Minibinder substitutions against a guanylate kinase

The binder covers a surface of a gammaproteobacterial guanylate kinase made of loops, helices and strands, where charged side chains lie among polar and aromatic ones. All structures and binding effects described here come from computation, and none from measurement.

Target: MKYPGHFFVVSAPSGAGKTSLVSTLIQQDPSIQVSVSHTTRTKRPGETDGQHYFFVSNKTFDAMIEADAFIEHANVFGNHYGTSRNTVLDLVNSGMDVVLEIDWQGAEQIRASWQESASLTSIFILPPNLESLVDRLKKRGQDDESTIEKRIANATIEIAHFNEFDYSIVNDNFEQATNELSEIISSVRRGEKPIPRDVRPLAAQLLSGHLD

Starting binder: MLKELFRALAAEYLEELRKRDFDGEELFAFFDEFADRLDELYREFEGEADEEDLEAVEEYLGMVADFDQRHQRFYDDDEAYDSLEELYERIANQ

In silico complex, binder last:
Amino acid sequence: MKYPGHFFVVSAPSGAGKTSLVSTLIQQDPSIQVSVSHTTRTKRPGETDGQHYFFVSNKTFDAMIEADAFIEHANVFGNHYGTSRNTVLDLVNSGMDVVLEIDWQGAEQIRASWQESASLTSIFILPPNLESLVDRLKKRGQDDESTIEKRIANATIEIAHFNEFDYSIVNDNFEQATNELSEIISSVRRGEKPIPRDVRPLAAQLLSGHLD
Amino acid sequence: MLKELFRALAAEYLEELRKRDFDGEELFAFFDEFADRLDELYREFEGEADEEDLEAVEEYLGMVADFDQRHQRFYDDDEAYDSLEELYERIANQ
Repeated sequence: MKYPGHFFVVSAPSGAGKTSLVSTLIQQDPSIQVSVSHTTRTKRPGETDGQHYFFVSNKTFDAMIEADAFIEHANVFGNHYGTSRNTVLDLVNSGMDVVLEIDWQGAEQIRASWQESASLTSIFILPPNLESLVDRLKKRGQDDESTIEKRIANATIEIAHFNEFDYSIVNDNFEQATNELSEIISSVRRGEKPIPRDVRPLAAQLLSGHLD
Repeated sequence: MLKELFRALAAEYLEELRKRDFDGEELFAFFDEFADRLDELYREFEGEADEEDLEAVEEYLGMVADFDQRHQRFYDDDEAYDSLEELYERIANQ
């Protein structure tokens, strides 16, 4: 059918289940695509250029930065990774919906640099509580008090940015959260504005930073 | 055999993953080291491997590539940890 695609950015604190939710969404809907990133990391056996990454030299990556070709980029352990504006535009112009999982810093870069006519919709996933993060750490034997405090502090920092996103969902039930995420995407496809769930009371509770 | 070298390396990394406490950057570096060492083994010994060996190790390399693509920049450290443990288990226990 002849609908232009849409661009979605999904962010979450550690432990909210973002990766699993997005994977399920993509499995259920073949019209949803992930943007292939550029990287300066050397290609490995088993990787295919243009499928896993666009593998480029440091010189090419720097030239792309100077040409404002990336909507976001970051350095990770001496290698650069970035999302190309044209890579996203090519997908959405072909009628695909593009989902990019990213942290709040990358989402800020994208909001600042995305000035295209194609829509950008940002979604934040909240955990139902911070106790579930602690429980997963304990199950792995990573229950040292300083480790738990660090993980809670990092999650709290990320949660503080939820209000910068267009919509928020809560992953308190995986099936329900998947359906809510799918409904936001479907509403945007129909040219309808999703009715925002009011998550401000939950966010305030999470931002207090205390386990019950 | 090349596939046995892959399995032994995965078992080594699985054991170490379970012993250490990793943050997200450390977890990514740990995975990246594993992937680089597999690359070195593959490049060194692929010419000596038989067809069954190559089919197995190319499948493992594909699993490694899929993990990296799925967990780019490790934005959800908890899910990346569980997925990495599963990756090492699947390779080590083949």

Each step makes substitutions in the incumbent, the best binder so far, and is compared with it. They are discarded unless described as carried forward.

Step 1 makes R43Y and A65G, and the pair is predicted to boost binding. In binder helix 2, Y43 rests on target P45 as the arginine did. In helix 3, G65 gives up most of the alanine's contact with target E47 and H52. A ring may suit the proline, or glycine may let the helix settle closer, but the two cannot be separated. Both are carried forward.

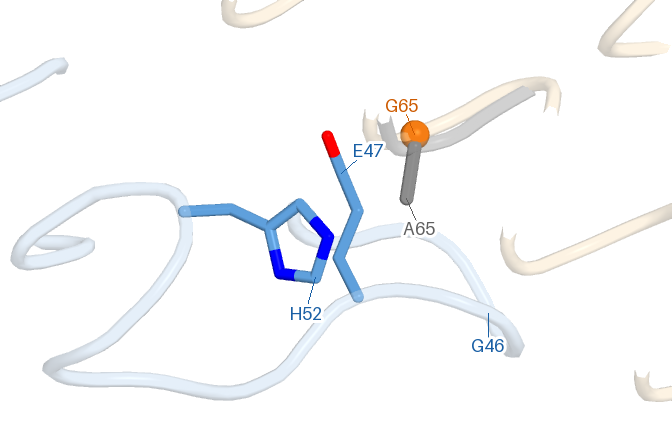
A65G near target G46, E47 and H52, with the old side chain gray, the new one orange and target residues blue. In every panel, a dashed line is a polar contact in that particular model; the text follows the consensus of the predictions, so the two can differ.

Step 2, F22I with D68G, underperforms in silico. Binder loop residue 22 loses its backbone hydrogen bond to target R151. In helix 3, G68 keeps a backbone bond to target Y53 but lacks the carboxylate that bonded to that tyrosine and paired with target R41, a plausible cost.

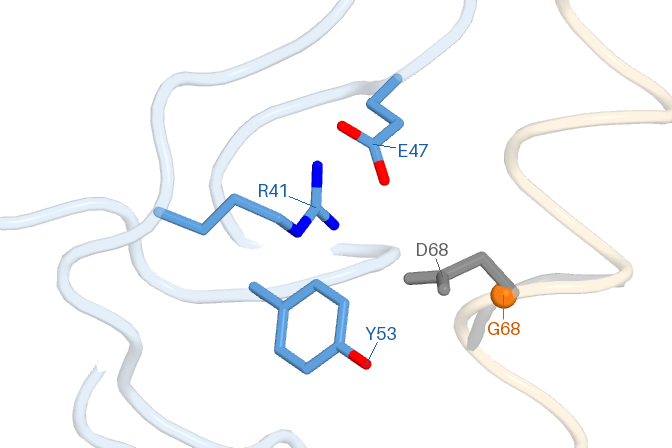
D68G with target R41, E47 and Y53.

With D36A and Q72L, step 3 is expected to be a much weaker binder. A36 in helix 2 cannot keep the salt bridge to target R44. Binder loop residue 72 trades contacts with target S37 and Y53 for nonpolar ones with target V76, F77 and Y81. Either loss of polar contact could be responsible.

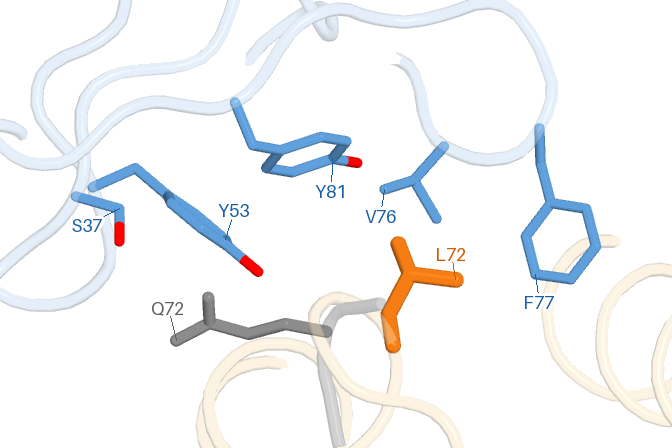
Q72L among target S37, Y53, V76, F77 and Y81.

Step 4 combines L61V and E79D and is predicted to diminish binding sharply. V61 in helix 3 leans on target G46. In helix 4, E79 hydrogen-bonded to the backbone of target K18, T19 and S20; the shorter aspartate holds only T19 of these, though it pairs with target R136. Reach may matter here.

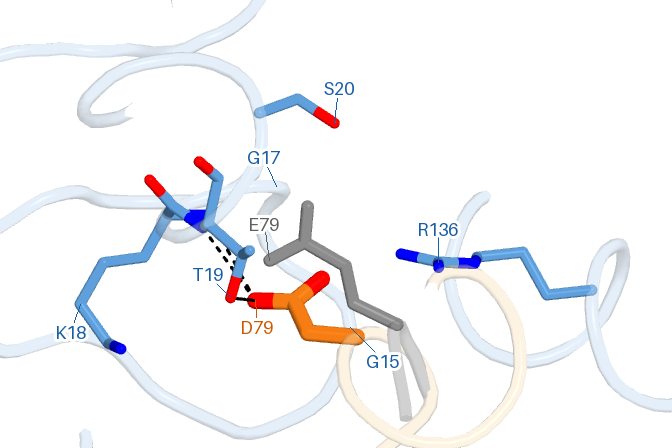
E79D with target G17, K18, T19, S20 and R136.

Step 5 introduces R20Q and F74S, both in binder loops, and outperforms the incumbent in silico. Residue 20 keeps its backbone bond to target Q142. Residue 74 leaves target E101 and I102 and forms a backbone bond to target K18, while binder R70 regains a salt bridge with E101. Removing the ring may make room for these polar contacts, although R20Q could also contribute. Both are carried forward.

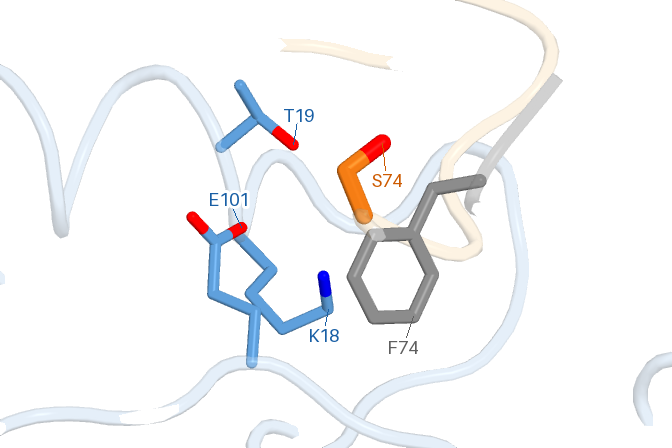
F74S with target K18, T19 and E101, the old binder laid onto the new pose.

D36K and D68E, in step 6, are expected to give a far weaker binder. K36 abandons target R44 and puts a positive charge where an acid was. The longer E68 pairs with target R41 and R44 but loses hold of target Y53, so keeping the charge may not preserve the fit.

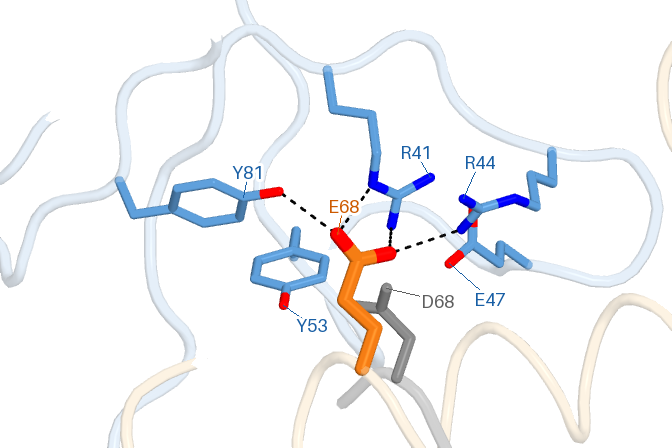
D68E with target R41, R44, E47, Y53 and Y81.

Step 7 places G24P and A29Q in helix 2 and is predicted to diminish binding. Neither position makes lasting contact with the target, before or after. Binder S74 and Y75 lose contacts elsewhere, but the cause is unclear.

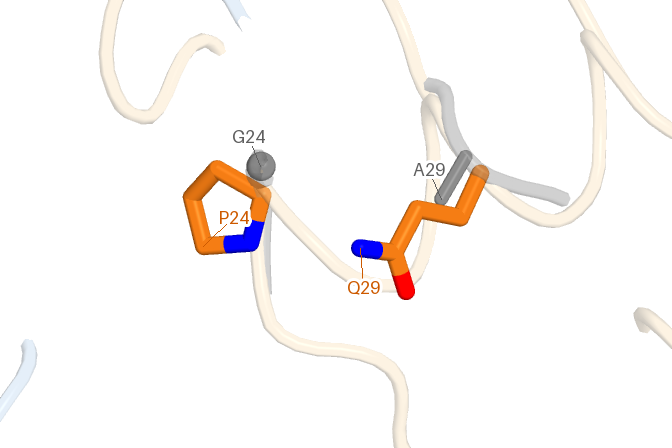
G24P and A29Q, with no target residue close enough to be drawn.

In step 8, E25D and D68P underperform heavily in silico. D25 in helix 2 still lies against target F77. P68 loses the salt bridge to target R41 and the hydrogen bonds to target Y53, and proline, lacking a backbone NH, may also distort helix 3.

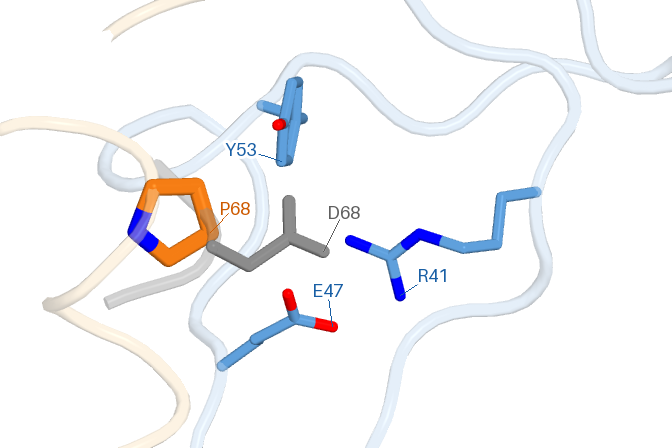
D68P with target R41, E47 and Y53.

Step 9 makes D78K and Y81H in helix 4, and binding is predicted to fall steeply. Binder H81 stays against target R140 and adds a hydrogen bond. K78 forfeits salt bridges to target R140 and R151 and sits near target K139, so repulsion in this basic patch is a likely contributor.

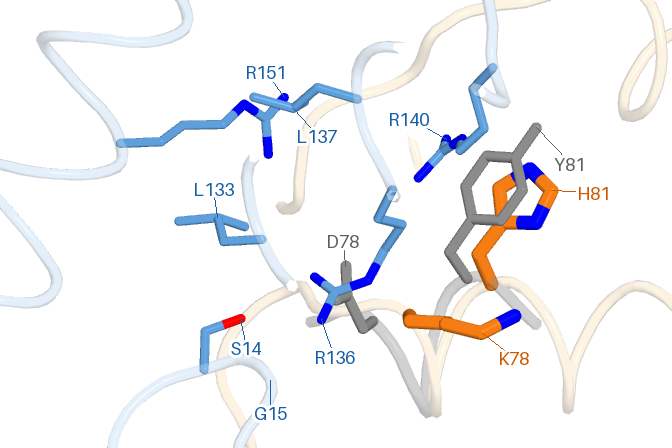
D78K and Y81H with target R136, R140 and R151.

G65F with D78E, step 10, is expected to be a much weaker binder. F65 presses against target R44, G46, E47 and H52. E78 keeps the salt bridges and extends to target S14 and L133. Both residues touch more of the target, but their added bulk may crowd the interface.

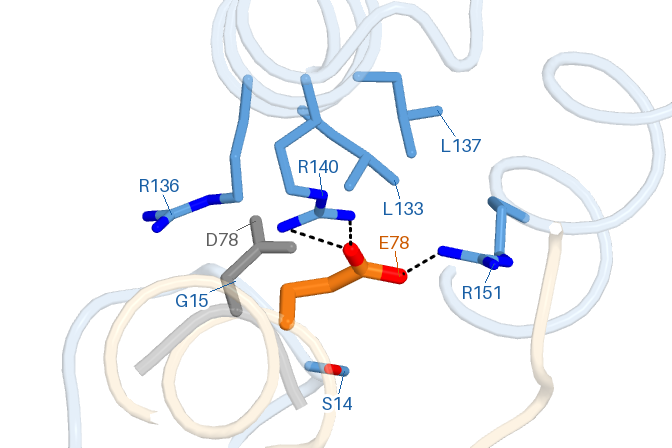
D78E with target S14, L133, R140 and R151.

Step 11, Y42V and E79Y, is predicted to diminish binding greatly. V42 in helix 2 no longer reaches target P45. Y79 still meets target T19 but loses the hydrogen bond to target S20 and the salt bridge to target R136. Either site could account for the drop.

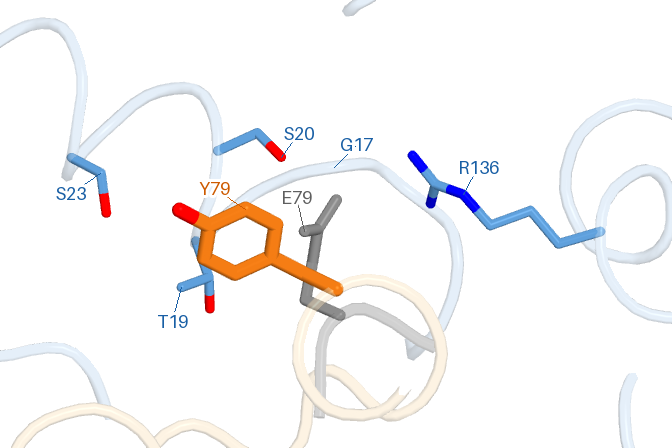
E79Y with target T19, S20 and R136.

Step 12 puts D68Y and H71S into helix 3 and underperforms by a wide margin in silico. S71 loses only a glancing contact with target T19. Y68 lies along target R41 and R44, bonding to the latter, but gives up the salt bridge and the side-chain bond to target Y53. A ring seems a poor stand-in for the small acid.

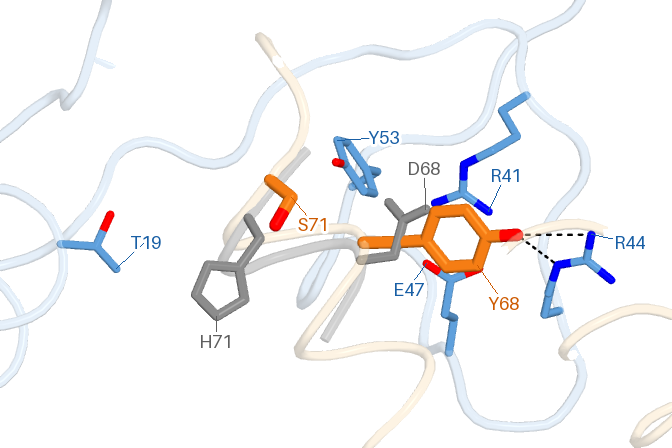
D68Y and H71S with target T19, R41, R44 and Y53.

D32S and R73S make step 13, which is expected to be a weaker binder. In helix 2, S32 loses the salt bridge to target R44. In the binder loop, S73 loses both the salt bridge to target E72 and contact with target Y81. Short, neutral serine probably cannot replace these charge pairings.

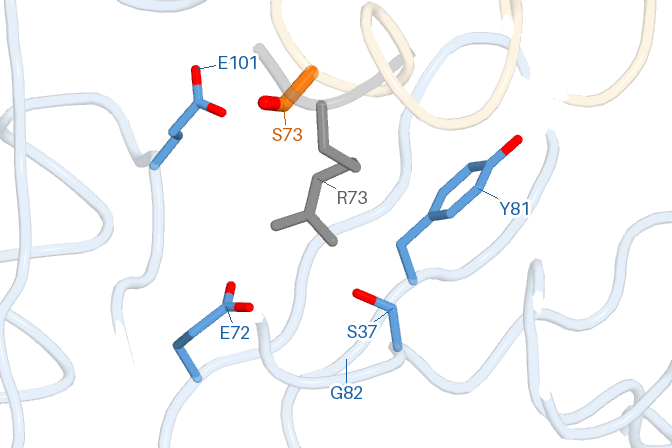
R73S with target E72, Y81 and E101.

Step 14 pairs Q72L with D78A and leaves predicted binding about unchanged, so the incumbent stays. L72 again meets target V76, F77 and Y81. A78 drops the salt bridges to target R140 and R151 and gains a backbone bond to target S14. Either those bridges are dispensable or the leucine offsets their loss. This casts suspicion on D36A in step 3, though that incumbent differed.

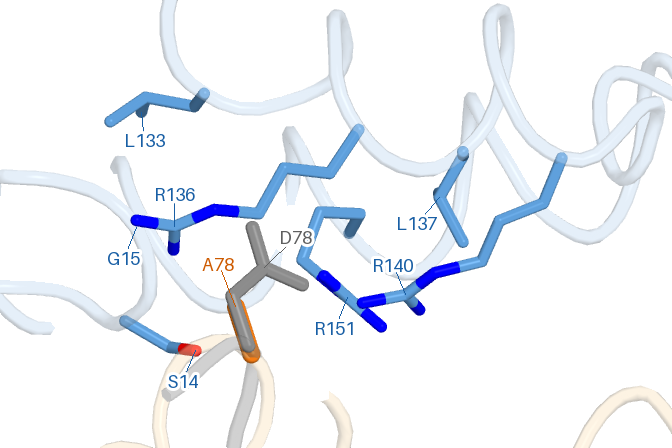
D78A with target S14, R136, R140 and R151.

In step 15, D21A and E25I are predicted to diminish binding. I25 keeps the contact with target F77. Binder loop residue 21 escapes the like charge of target D144 but loses its hydrogen bond to target T147, and binder D76 lets go of target T19. Those losses may outweigh the relief.

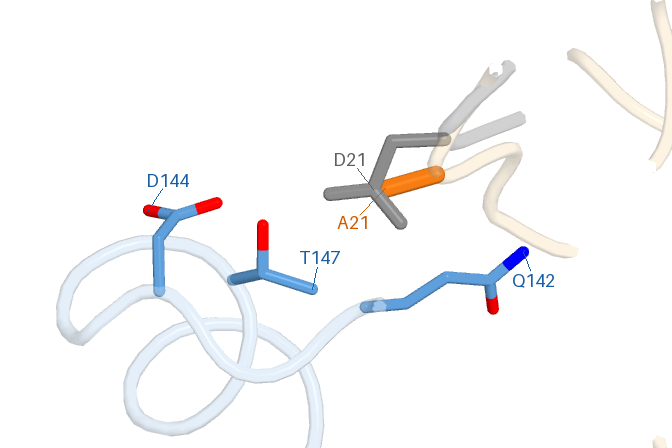
D21A with target Q142, D144 and T147.

Step 16, E25F with E79N, strongly underperforms in silico. F25 also lies against target F77. N79 keeps its contacts with target T19 and S20 but cannot form the salt bridge to target R136. With the aspartate and tyrosine results, this suggests that position 79 needs both length and charge.

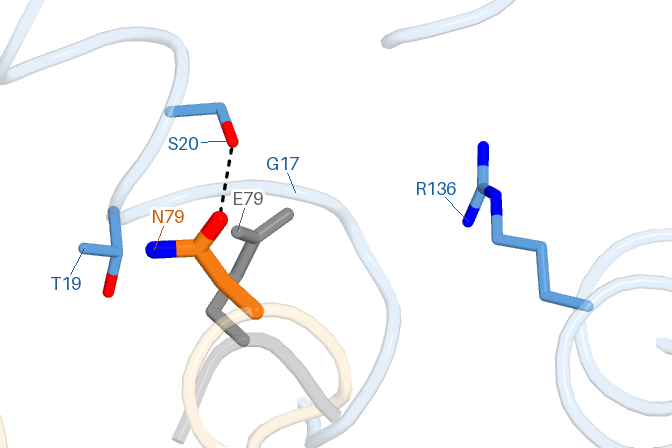
E79N with target T19, S20 and R136.

With A35K and L61I, step 17 is expected to be a far weaker binder. K35 in helix 2 brings positive charge beside target R41 and R44, which probably repel it. I61 slips off target P45 and only grazes target G46.

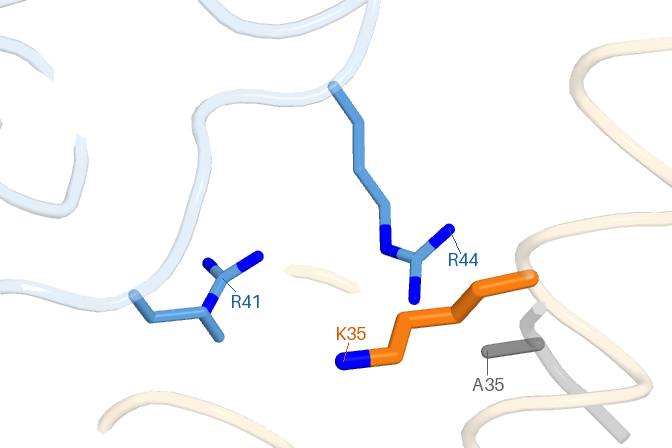
A35K beside target R41 and R44.

The best design is that of step 5, carrying R20Q, R43Y, A65G and F74S. It is expected to be a much stronger binder than the start, and its interface is modelled with confidence.

Final binder: MLKELFRALAAEYLEELRKQDFDGEELFAFFDEFADRLDELYYEFEGEADEEDLEAVEEYLGMVGDFDQRHQRSYDDDEAYDSLEELYERIANQ

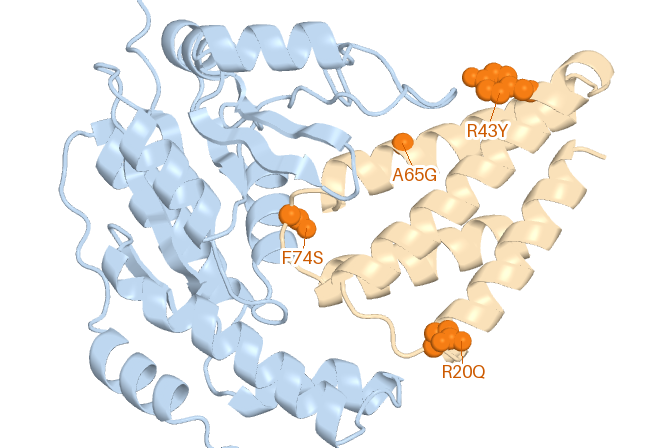
The final complex, target pale blue and binder pale orange, with side chains that differ from the start as orange spheres.

Because substitutions came in pairs, the preferences at single positions are inferences. The predictions favor acids facing the target's arginines: binder D32 and D36 at target R44, the short D68 between target R41 and Y53, and the longer E79 spanning target T19, S20 and R136. Binder D78 faces target R140 and R151, though alanine is tolerated there alongside L72. Binder R73 supplies positive charge for target E72, and binder D21 a hydrogen bond for target T147.

Around target P45, the predictions favor binder Y42, Y43 and L61, with small residues at binder positions 65 and 74 and glutamine at 20. They disfavor lysine at binder positions 35, 36 and 78, added bulk at 65 or 78, beta-branched residues at 61, and every replacement tried for binder D68 or E79.